# Designing a minibinder against diadenosine hexaphosphate hydrolase

A site built from strand backbone and nonpolar side chains poses two chemical problems at once: a binder must replace the backbone's hydrogen bonds to water while fitting an uneven, oily surface. Here that site belongs to diadenosine hexaphosphate hydrolase (ATP-forming) from Gammaproteobacteria, and the binder has 72 residues. All structures and outcomes below are computational predictions, untested by experiment.

Target sequence: MLLTRRSDHLRDHPGQISFPGGRVEPGDAGPLATALREMDEELGIDPAHVGVAGYLPAQAVVTGFVVTPVVGFLPGDIAVRPDAREVAEAFEVPLRYVLDPINLRESTRVVHGLEVPVFEYTYSGHRIWGATASMLHTLARLISA

Starting binder: MKEVEEMTIEEFEKELKIVLLFFPGDEEERKKFEKEYPLKLKVVEFKLRGKRYRVSFYKEGDEWFAKIELLN

Each design alters the best design so far, initially the starting binder, and is compared with it. Changes are always in the binder, and the contact partners named belong to the target.

Design 1. K17→W/F23→Q replaces a lysine that forms a salt bridge with target E92 and a ring lying against P31, T34, T68 and V70. The predicted effect is negative. W17 reaches L2, I78 and V80, while Q23 keeps only P31 and its backbone bond to T68. The lost salt bridge and ring contacts may outweigh the gains.

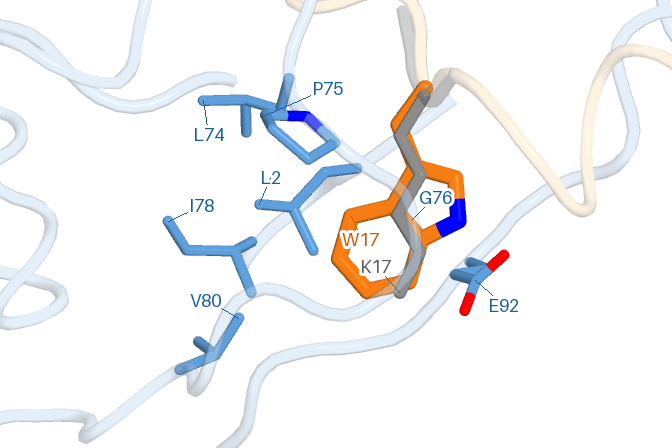
K17→W near target L2, I78, V80 and E92, with the old side chain gray, the new one orange and target residues blue. In every panel, a dashed line is a polar contact in that particular model; some don't hold up in repeat predictions, and the text doesn't count them.

Design 2. In V19→N/F46→I, the outgoing valine touches target G72 and L74, and the phenylalanine covers G51, A53 and F73. The pair is expected to reduce affinity. I46 keeps all three partners. N19 hydrogen-bonds to L2, but backbone bonds to L2 and V66 disappear elsewhere, suggesting that the polar side chain disturbs strand pairing.

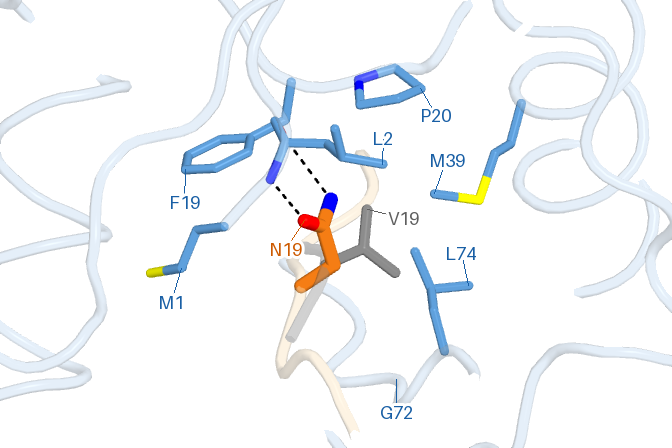
V19→N among target L2, G72 and L74.

Design 3. F33→E/F46→W exchanges two rings, one against target L32, Y55 and V70, the other against G51, A53 and F73. This is predicted to diminish binding. E33 hydrogen-bonds to Y55 but leaves L32 and V70, and W46 loses A53. Reduced nonpolar burial is a likely cause.

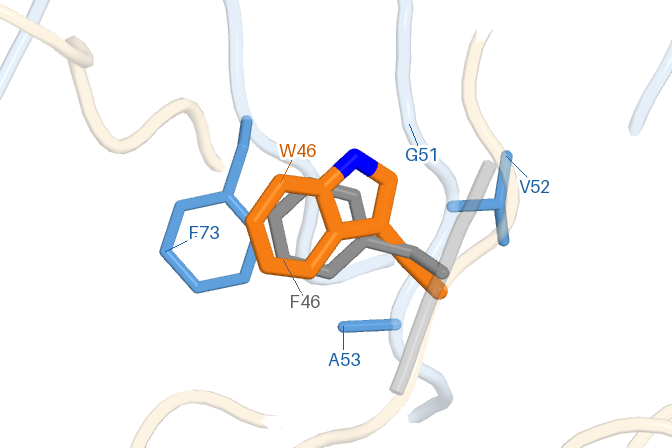
F46→W beside target G51, A53 and F73.

Design 4. I9→Y/F46→H alters an isoleucine touching target L95 and R96, along with the ring over G51, A53 and F73. The predicted effect is strongly negative. No reliable bound arrangement emerges, so contacts cannot tell us which change is responsible.

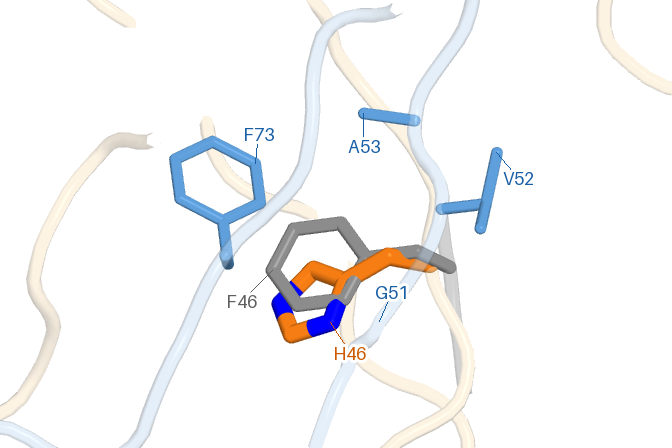
F46→H with target G51, A53 and F73.

Design 5. Before E15→L/R49→G, the glutamate makes a backbone bond to target G76, while the arginine hydrogen-bonds to H49 and touches P75. The combination is predicted to be highly deleterious. The binder's placement becomes uncertain. Glycine cannot supply arginine's side-chain contacts, which may contribute.

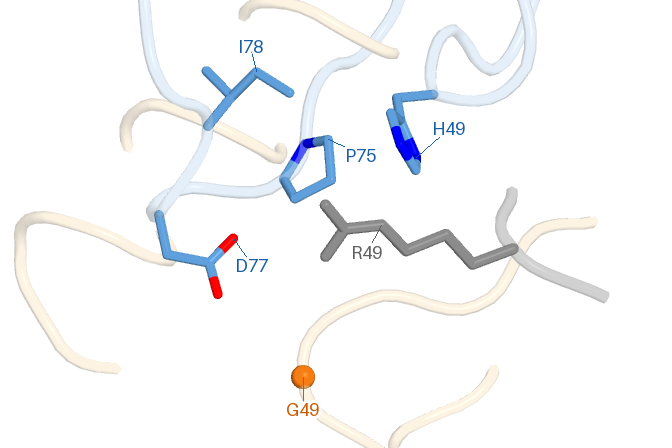
R49→G overlaid on the earlier pose, near target H49 and P75.

Design 6. E13→I/F57→L involves two neighbors of target L95: the glutamate hydrogen-bonds to its backbone and that of M1, and the ring touches both L95 and I143. Affinity is expected to be sharply reduced. I13 makes no lasting contact and L57 keeps only I143, so a loosened hold around L95 is a plausible explanation.

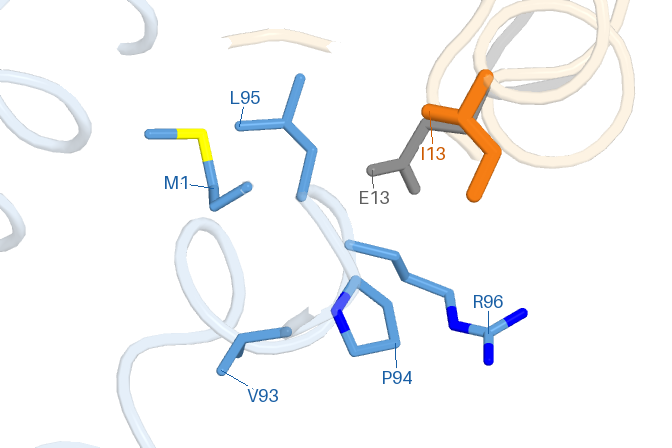
E13→I near target M1, P94 and L95.

Design 7. I18→K/F22→L changes the binder's main contact strand, where isoleucine meets target M1, F73 and L95, and phenylalanine meets F19, P20, G21 and V67. Predicted binding is greatly diminished. With no dependable complex to inspect, the cost of burying lysine's charge is only a reasonable guess at the cause.

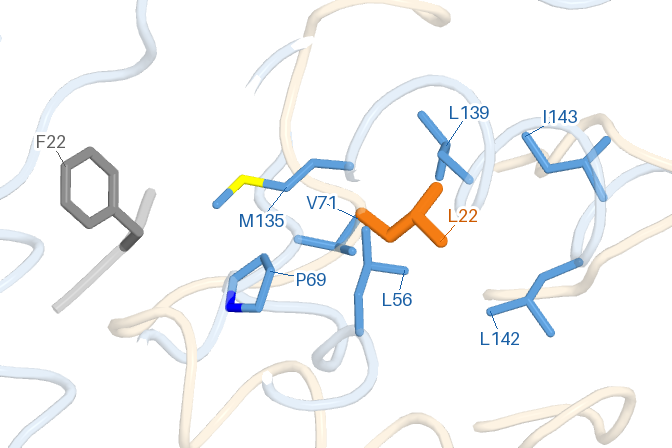
F22→L overlaid on the earlier pose, with target L56, P69, V71 and M135.

Design 8. E13→L/L48→Y replaces the glutamate bonded to target M1 and L95 and a leucine nestled against H49, V50, G51 and P75. A large negative effect is predicted. The binder cannot be placed with confidence. Leucine's side chain cannot hydrogen-bond, and tyrosine might crowd its site.

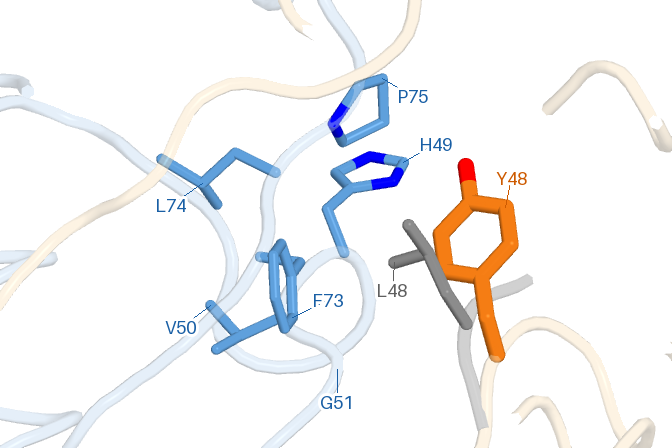
L48→Y beside target H49, V50, G51 and P75.

Design 9. L41→Y/F46→L swaps a leucine touching target V71 and L142 and the ring over G51, A53 and F73. The result is predicted to be roughly neutral, and the changes are not kept. Y41 only grazes L142, while L46 retains all three partners, suggesting that this patch does not require an aromatic ring.

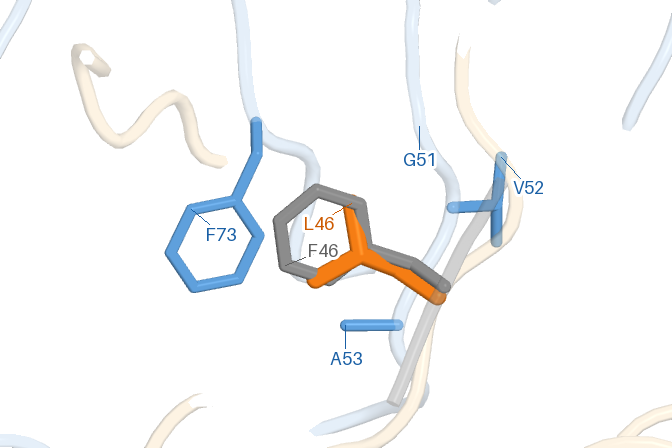
F46→L against target G51, A53 and F73.

Design 10. I18→M/F22→W returns to the isoleucine beside target M1, F73 and L95 and the ring on F19, P20, G21 and V67. The pair is predicted to boost binding and is carried forward. M18 additionally reaches L139 and I143, although its backbone bond to L2 is absent here. W22 adds G22 and a hydrogen bond to the backbone of F19. Both probably fill the site more fully, but their contributions cannot be separated.

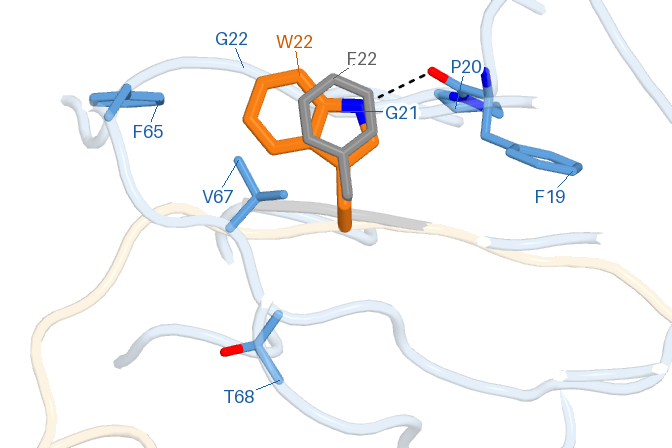
F22→W among target F19, P20, G21, G22 and V67.

Design 11. In E13→V/K14→A, the original glutamate touches target P94 and hydrogen-bonds to L95, while the lysine merely brushes G76. The changes are predicted to be deleterious. V13 only skims G76 and E92, and A14 stays as peripheral as lysine was, so the missing glutamate is the likelier cause.

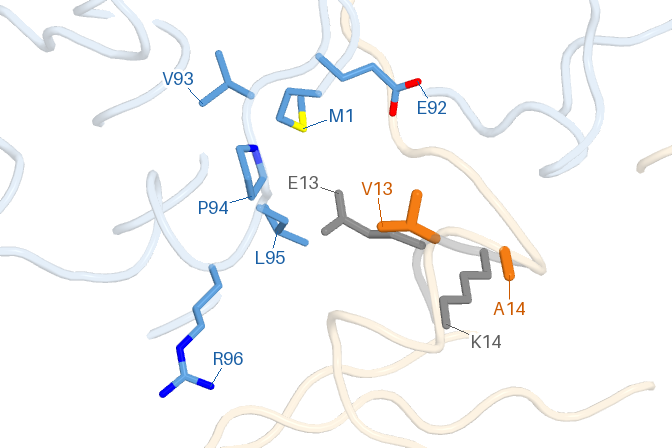
E13→V/K14→A near target M1, E92, P94 and L95.

Design 12. K14→T/L21→N alters that same peripheral lysine and a leucine enclosed by target P20, A35, L36 and M39. This is expected to reduce affinity greatly. T14 remains marginal. N21 hydrogen-bonds to the backbone of A35 but loses L36, and one new bond probably cannot repay the cost of stripping water from an amide.

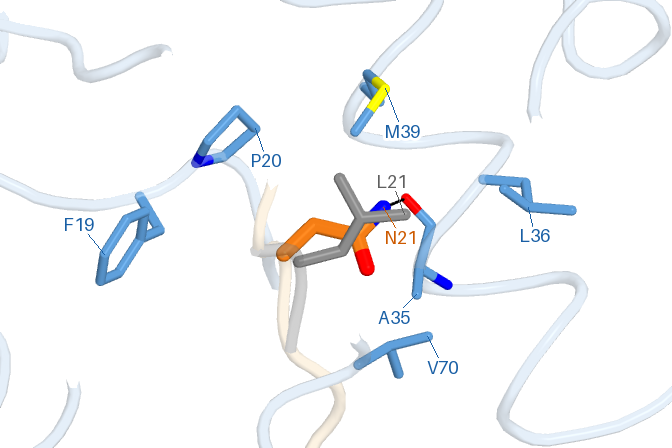
L21→N among target P20, A35, L36 and M39.

Design 13. I9→H/L39→V replaces the isoleucine on target L95 and R96 and a loop leucine on G54 and Y55. The predicted effect is strongly negative. H9 keeps both neighbors, V39 loses G54, and binder E13 no longer rests against L95. Histidine may suit this spot poorly, but these modest shifts do not explain so large a drop.

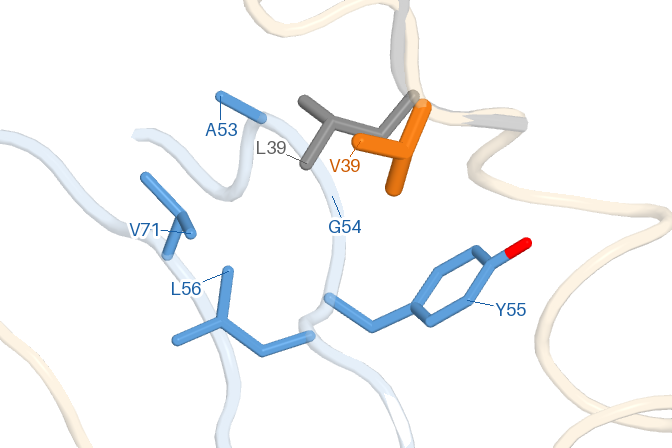
L39→V beside target G54 and Y55.

Design 14. P38→G/L39→N changes adjacent loop residues, a proline scarcely reaching target A53 and the leucine on G54 and Y55. The pair is expected to enhance affinity, and this becomes the best design so far. G38 forms a backbone hydrogen bond with Y55, which N39 still touches. Removing proline's rigid ring may let the loop pair with the target strand, though neither change is tested alone.

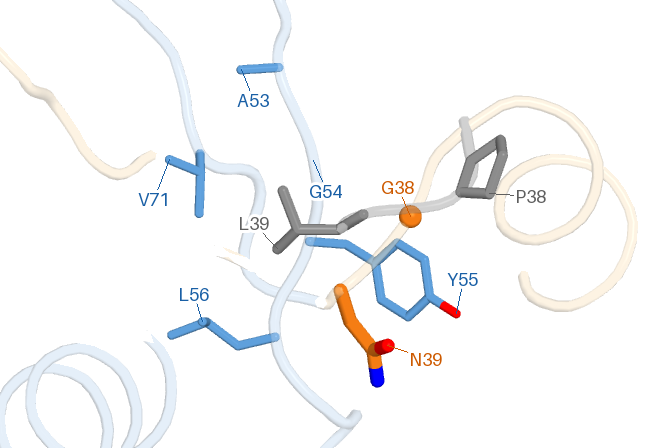
P38→G/L39→N alongside target A53, G54 and Y55.

Design 15. E10→D/L20→I shortens the acid paired with target R96 and reshapes a leucine touching M1, F19, L56, V71 and M135. Predicted binding is about unchanged, and neither change is retained. D10 preserves the salt bridge. I20 keeps only M1 and F19, so the other contacts may be dispensable.

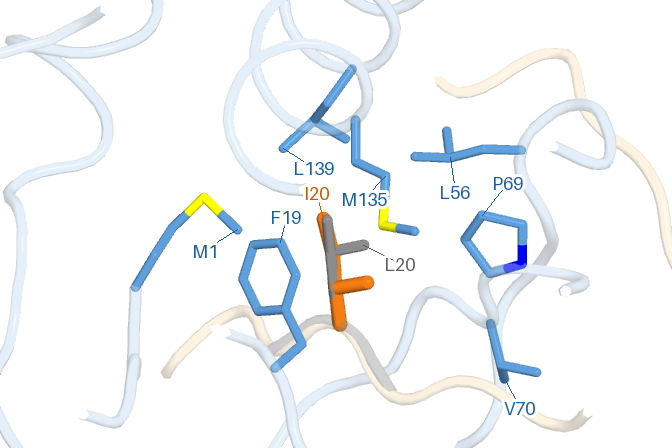
L20→I with target M1, F19, L56 and M135.

Design 16. L20→I/L41→P repeats that change at position 20 and replaces the leucine on target V71 and L142. The predicted effect is about neutral, so the best design so far stands. I20 touches M1, F19 and P69, while P41 meets L56, L139, L142 and I143. One set of nonpolar contacts seems to substitute for another.

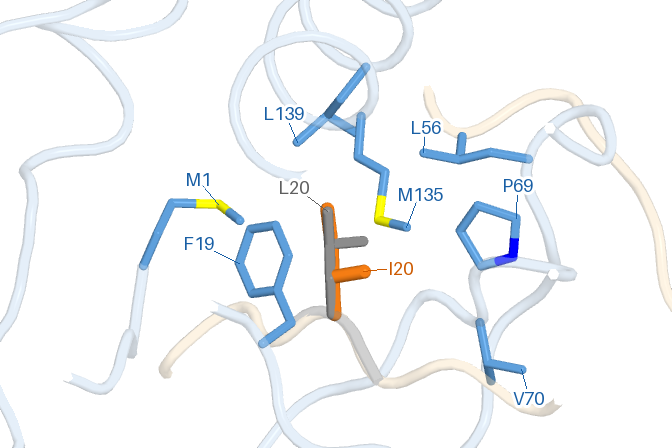
L20→I near target M1, F19 and P69.

Design 17. E15→L/L21→R changes the glutamate whose backbone bonds to target G76 and the leucine now surrounded by A35, L36, M39 and V70. It is predicted to be severely deleterious. No trustworthy binding mode is found. Arginine's charge probably suits this pocket poorly, in line with the asparagine result, although E15→L also appears in design 5 and may share the blame.

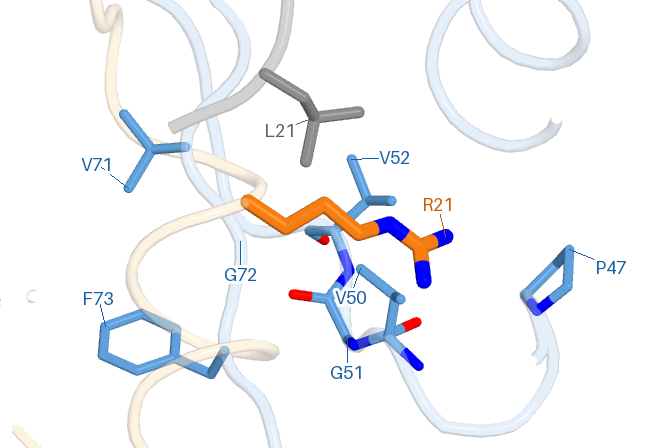
L21→R overlaid on the earlier pose, with target V50, V52, V71 and F73.

Design 18. L20→M/G38→E replaces the leucine among target M1, F19, L56, V71 and M135 and the glycine bonded to Y55. The pair is predicted to diminish binding. M20 trades V71 for P69 and L139, while E38 loses the backbone bond and binder E34 also leaves Y55. The loop may need a shape that glycine adopts more easily.

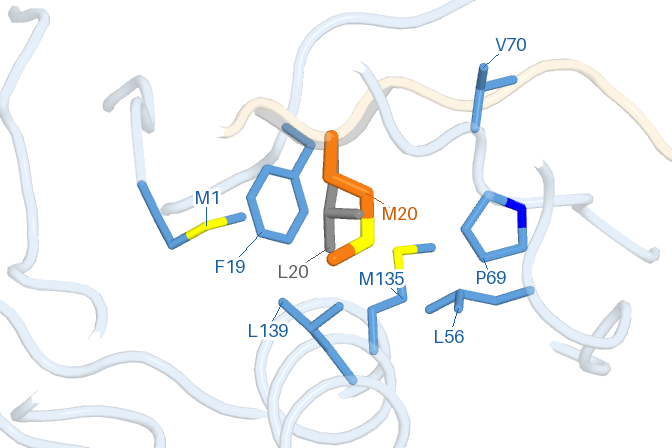
L20→M among target M1, F19, P69, M135 and L139.

The best design overall is design 14, which carries I18→M/F22→W/P38→G/L39→N. Its interface is modelled with confidence, and its predicted binding is far better than that of the starting binder.

Final binder: MKEVEEMTIEEFEKELKMVLLWFPGDEEERKKFEKEYGNKLKVVEFKLRGKRYRVSFYKEGDEWFAKIELLN

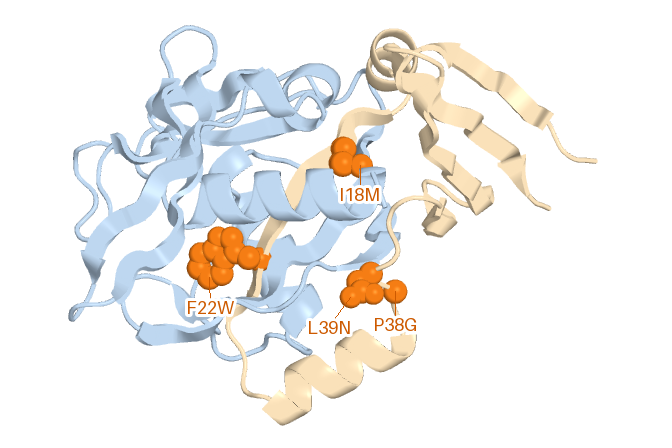
The final complex, with the target pale blue, the binder pale orange and the changed side chains as orange spheres.

The predictions favor a binder strand, residues 17 to 23, that pairs with the target's backbone and fills the neighboring pockets with nonpolar side chains. Methionine at 18 and tryptophan at 22 are favored together, with valine at 19, leucine at 21 and phenylalanine at 23. At the strand's start, lysine 17 pairs with target E92.

Around this strand, the favored binder keeps glutamate at 13 to bond with the backbone of target M1 and L95, an acid at 10 facing R96, and nonpolar residues at 9, 33, 48 and 57. Glycine at 38, together with asparagine at 39, supports backbone pairing with target Y55. Binder positions 20 and 41 allow some variation, and 46 accepts leucine.

The predictions argue against polar or charged residues at the strand's nonpolar positions, especially 21, and against nonpolar replacements at 13. Because every design changes two residues, these preferences for single positions remain inferences.